# Fitting a helical minibinder to an AraC-type protein

The surface this binder covers is mostly helical, with a stretch of loop near the target's N-terminus. It combines tryptophan, methionine and other greasy side chains with amides and acids. The target is an AraC-type DNA-binding protein from Pedobacter africanus.

Target sequence: MENYIPPDWKMMNRLQELIEGNFREKHDLQFYCGALGITIRRLNKVTRFYFKKTLYELLQDRIHKEAVFLLSETTMTAKEICYELGVCDPAHFTRSFTLMEGVTPSEFRNVRRKLINNAVST

Starting 73-residue minibinder: MPLTPEERARLERVAERAYRAILRNRSLSPEEKRDLILAIAYGAAQILMYGDSRAAREFVRELEELIRRLESS

Co-folded model of the target and the binder:
């Protein structure tokens, strides 16, 4: 091992892999901590160092990114997206999405459809 | 688009190559080596968590150019 390899570099790559493979089904933070063999307190110190965010926030960012992708690239309803992402409460999903984006999931899709139509209107 | 497993592995491999090139370089001070390695680790972490295939390819290309410059000096 080289002395200059940053601390926790391999753990951060493992965390990203775990989030990417599990974010739809594993929302319990203890799943990620258990898989890495580390406490939530220690993991949050590392995630704050690299991202200025907690594990919870990183997981929510990935879930939100997928919601945006599904709204943009599919015809799934907000309720269908909610269930696909393992979010059991569609009303909570809609409130959280709206807080992050400033518009509802339906409005987000409608605005994007209008922008796409205007860009290719002929 | 999230990175594929192959793209993640390539980024990891090239970052580790860059670490070795930095450590072998005779012109950099110990502080410069540490700071550069940490900057690369920070950038790679951002791409692995939030980036896409384009960001990963551009970062890999930048790292490969850095390796080339360090090994030429």

None of these binders has been made or tested, and every structure and binding effect is a prediction.

At the start, the binder's first helix lies along target W9, N13 and E17, while its second runs from target Y4 to Y50 and F51. Each round makes swaps in the best design so far and is judged against it.

## The second helix and the polar edge

What happens with R34M/M49P? Predicted affinity falls sharply, and the binder has no reliable placement. Before the swaps, binder R34 rests on target Y4, and binder M49 lies among target Q16, I19, F51 and L58. Proline probably disrupts the helix, though the two swaps cannot be judged separately.

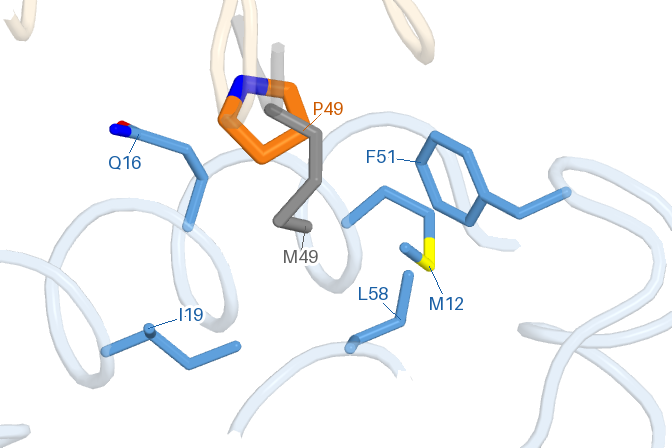
M49P overlaid on the earlier pose near target Q16, I19, F51 and L58, with the old side chain gray, the new one orange and target residues blue. Only one of the repeated predictions is pictured each time, with dashes for its possible hydrogen bonds; the discussion ignores those that don't recur across predictions.

How does R8Q/L48D fare? It is predicted to bind far more weakly, with no settled pose. Binder R8 ordinarily hydrogen-bonds to target Q16 and touches E17, while binder L48 sits against target N13 and Q16. Losing a positive charge and burying a negative one could both hurt.

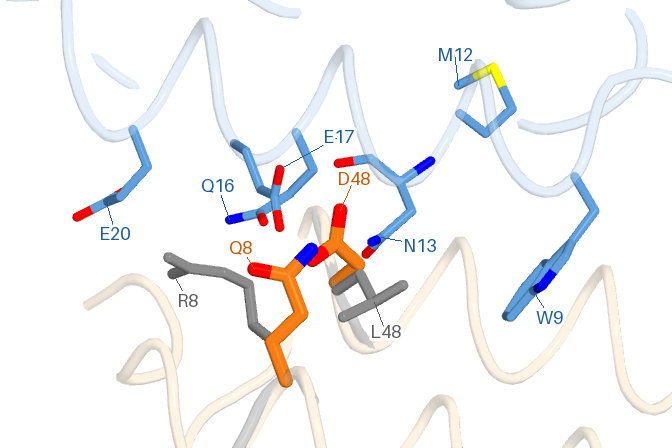
R8Q/L48D overlaid on the earlier pose, near target N13, Q16 and E17.

And R8E alone? This is predicted to be strongly deleterious, leaving the pose uncertain. Glutamate replaces arginine near the target's acidic E17 and E20, so attraction likely turns into repulsion.

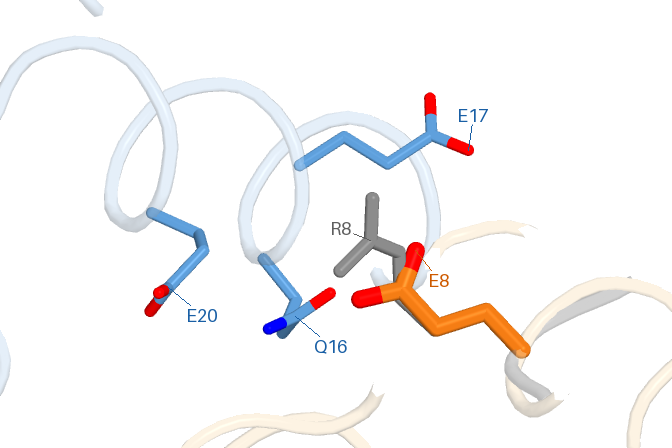
R8E overlaid on the earlier pose beside target Q16, E17 and E20.

## Around the target's aromatic residues

What does P30I/Q46V do? The result is expected to be a much weaker binder, without a dependable pose. Binder P30 only grazes target Y4, but binder Q46 hydrogen-bonds to the backbone of target Y50 and leans on F51. Valine's side chain cannot make that bond, which may be part of the cost.

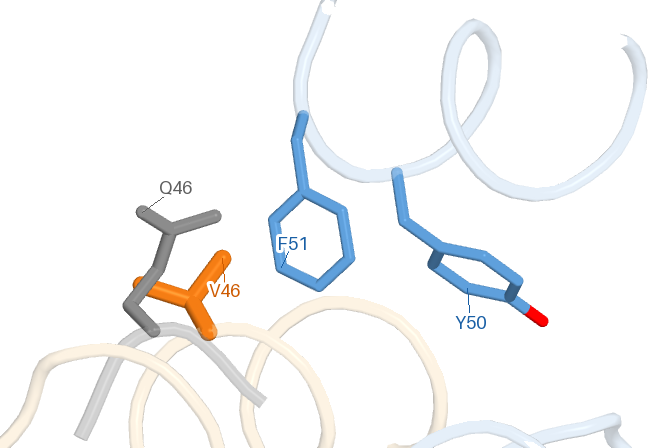
Q46V beside target Y50 and F51.

How about Q46F? Predicted affinity falls, and no clear binding arrangement emerges. A phenyl ring might suit target F51, but it is bulkier than glutamine and offers the neighboring backbone no hydrogen bond.

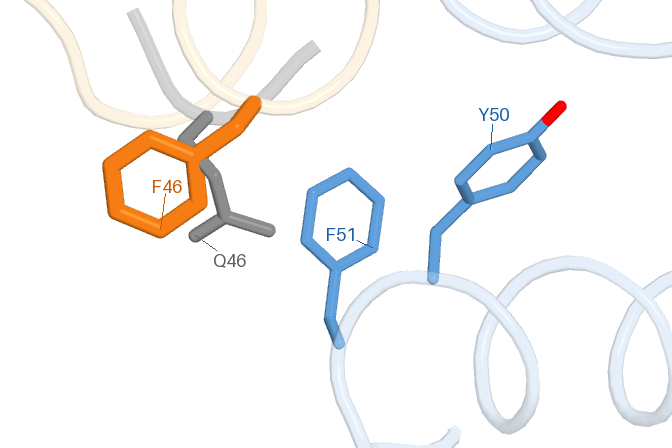
Q46F next to target Y50 and F51.

What comes of A45F? It is predicted to improve binding and becomes the best design so far. The binder's alanine touches only target Y50 and F51, whereas phenylalanine also reaches P7, W9 and M12, apparently filling a hydrophobic hollow. Binder L11 gains contact with target W9 and binder L48 with target M12, while binder M49 leaves target L58.

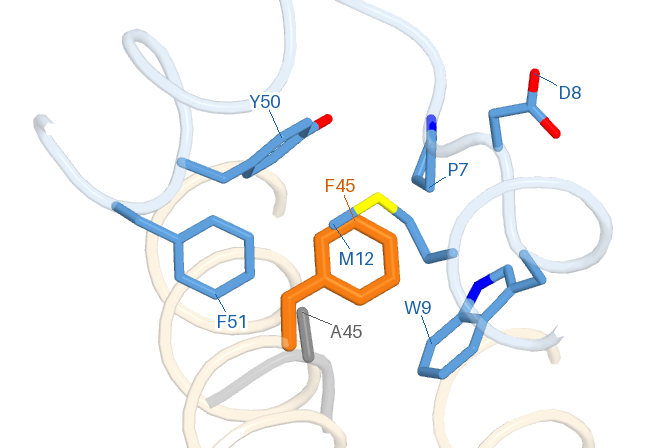
A45F among target P7, W9, M12, Y50 and F51.

With F45 in place, what about Y19W/Q46Y? The pair is predicted to impair binding severely, and the pose becomes unreliable. Binder Y19 only brushes target W9 beforehand, while Q46 still bonds to the backbone of target Y50. Either larger ring could crowd the interface.

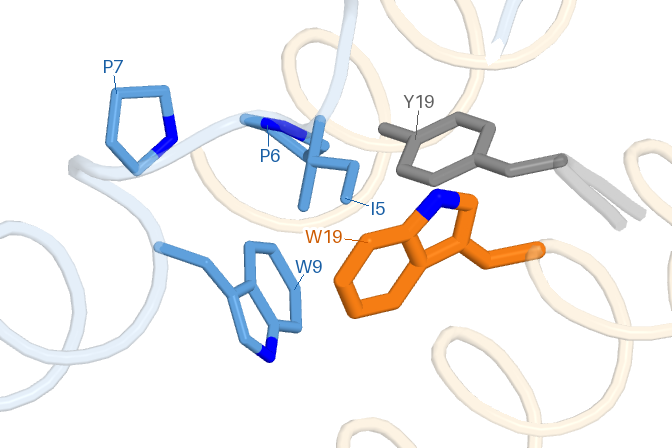
Y19W near target I5, P6, P7 and W9.

Where does K33F/A41K lead? This design is predicted to bind more weakly. Binder K33 contacts target Y4, but its replacement finds no consistent partner. Lysine at binder position 41 touches target Y50 just as alanine does, adding bulk and charge for no evident return.

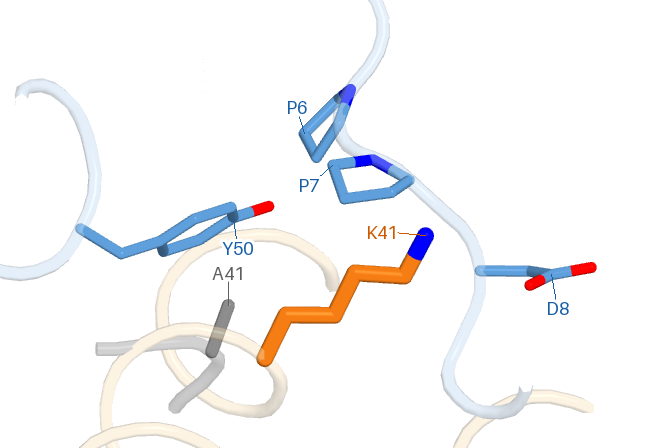
A41K near target P6, P7 and Y50.

What is the effect of Q46H? Predicted affinity rises, and H46 is carried forward with F45. Like glutamine, histidine bonds to the backbone of target Y50 and rests on F51, and a compact polar ring may suit both jobs. Contact with target Y4 passes from binder I37 to L38, but these contacts do not clearly explain the gain.

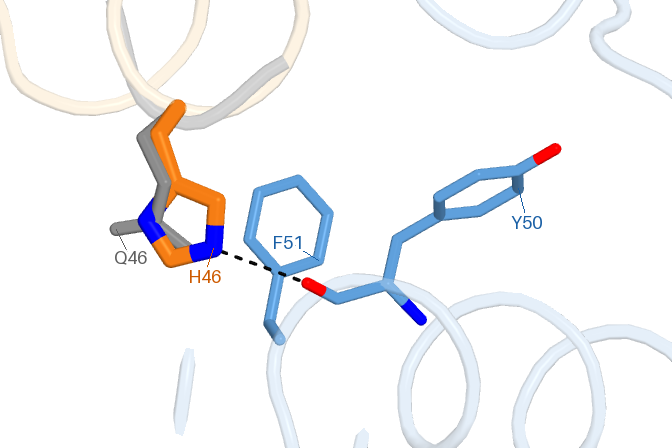
Q46H alongside target Y50 and F51.

## The central hollow and its rim

What follows from F45W/Y50T? A large loss of affinity is predicted, with no trustworthy pose. Tryptophan may be too big for the hollow that binder F45 occupies. The binder's own Y50 lies against target F51 and L58 and hydrogen-bonds to D61, a span threonine is probably too short to cover.

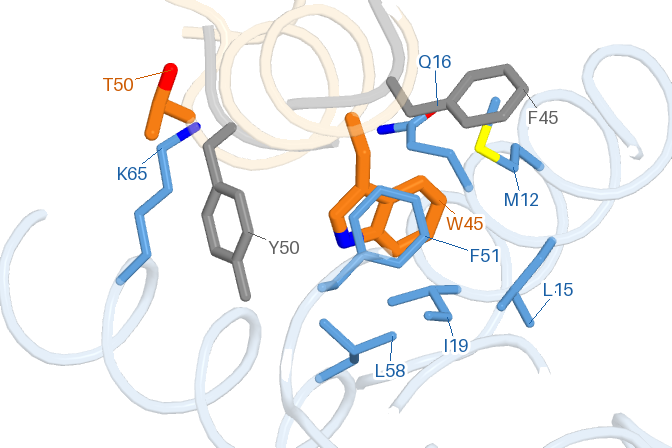
F45W/Y50T with target M12, F51, L58 and K65.

How does E16K/L48Y compare? It is expected to be a far weaker binder, and its placement is unresolved. Binder E16 hardly meets target W9, whereas binder L48 nestles against target M12, N13 and Q16. Tyrosine may overfill that site, although the charge reversal could also contribute.

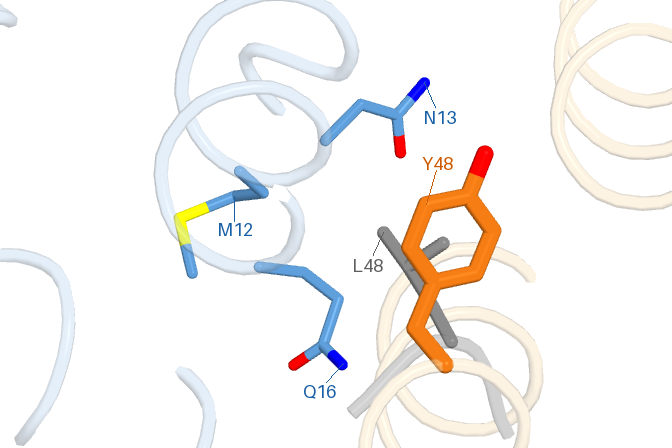
L48Y against target M12, N13 and Q16.

What about R8Y/F45L? Predicted affinity drops steeply. Tyrosine at binder position 8 still touches target Q16 and E17, but gives up arginine's salt bridge to E17 and hydrogen bonds to N13 and Q16. Leucine stays in the hollow yet misses target P7. New contacts elsewhere, including a hydrogen bond from the binder's G51 backbone to target K65, apparently cannot compensate.

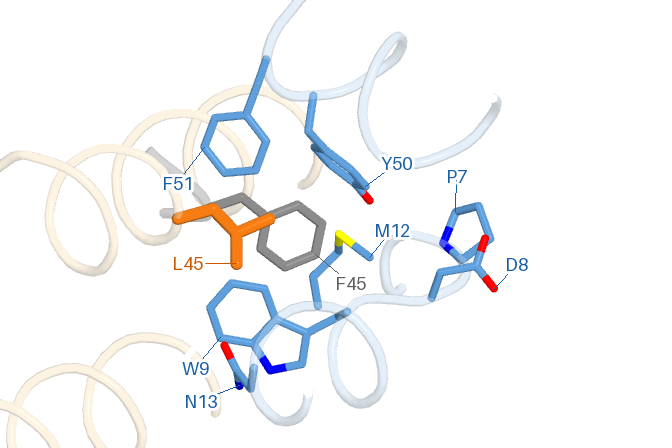
F45L among target P7, W9, M12, Y50 and F51.

What does A41G change? The swap is predicted to be deleterious. Binder A41 now rests on target P7, and glycine loses that contact, only skimming target Y50. Contact with target Y4 shifts back from binder L38 to I37. The missing methyl group probably costs both packing and helix stability.

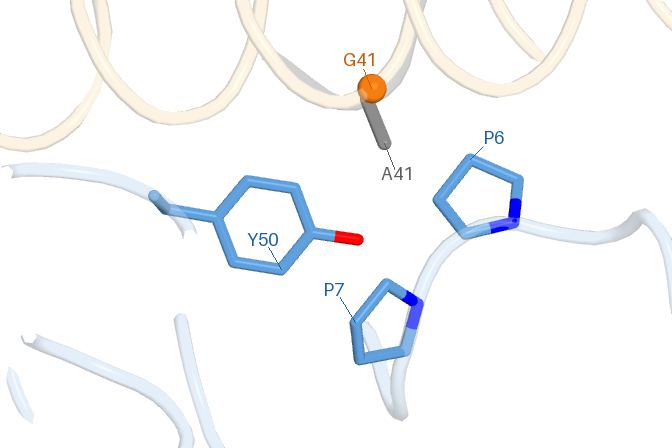
A41G near target P6, P7 and Y50.

And L48H by itself? It is predicted to bind much more weakly, with no convincing pose. Histidine is flatter and more polar than leucine, and likely fits poorly against target M12, N13 and Q16. Alongside the paired aspartate and tyrosine swaps, this suggests an aliphatic side chain suits the site.

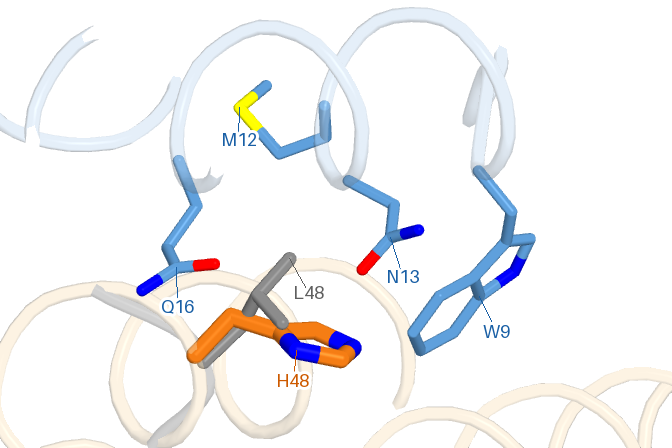
L48H overlaid on the earlier pose near target M12, N13 and Q16.

How does F45N turn out? Binding is predicted to be badly impaired, and the binder's position is uncertain. A small amide replaces the ring that spans target P7, W9, M12, Y50 and F51, probably leaving the greasy hollow underfilled.

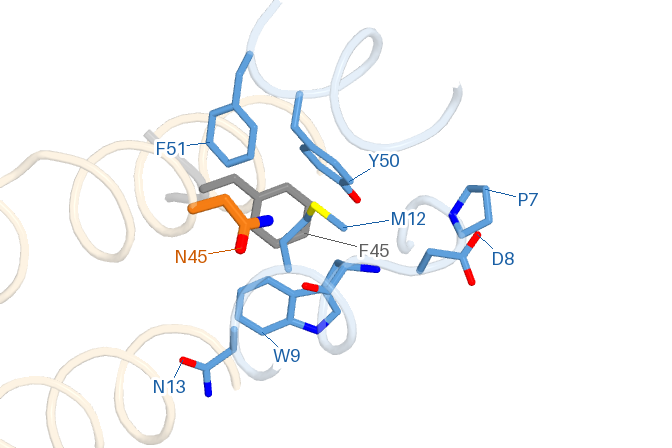
F45N surrounded by target P7, W9, M12, Y50 and F51.

What happens with A41S/Y42R? The pair is predicted to be beneficial and is kept. Serine preserves alanine's contact with target P7. Binder Y42 lies against target F49 and Y50, and arginine keeps the Y50 contact while hydrogen-bonding to the F49 backbone. Binder E12 gains a hydrogen bond to target N13 and binder I37 returns to target Y4, but binder H46 loses its contacts with target Y50 and F51. Neither swap can be credited alone.

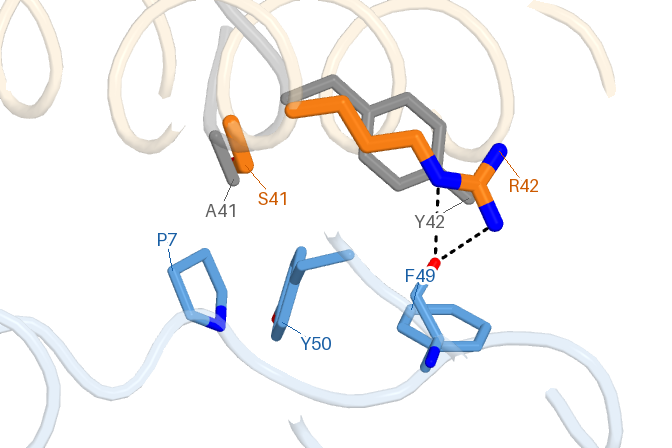
A41S/Y42R beside target P7, F49 and Y50.

## What this target wants

The best design overall carries A41S/Y42R/A45F/Q46H. It has a confidently modelled interface and is predicted to bind far more tightly than the start.

Final sequence: MPLTPEERARLERVAERAYRAILRNRSLSPEEKRDLILAISRGAFHILMYGDSRAAREFVRELEELIRRLESS

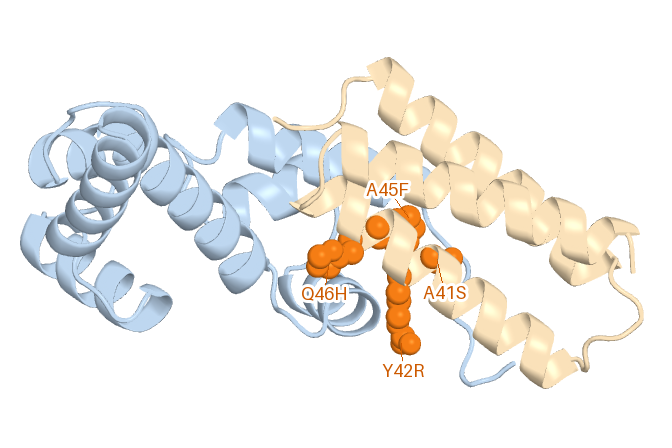
The final complex, with the target pale blue, the binder pale orange and side chains that differ from the start as orange spheres.

The predictions favor phenylalanine at binder position 45, filling the hollow lined by target P7, W9, M12, Y50 and F51. They favor leucine at binder position 48 against target M12, and arginine at 8 facing target E17. Binder M49 and Y50 extend the interface to target L15, L58 and D61, though neither is tested alone.

At the rim, the predictions favor a small side chain at binder position 41, with serine there paired with arginine at 42. Histidine is preferred at 46, although its direct contacts do not persist in the final model.

Among single swaps, the predictions argue against an acid at binder position 8, glycine at 41, a small polar residue at 45, phenylalanine at 46 and histidine at 48.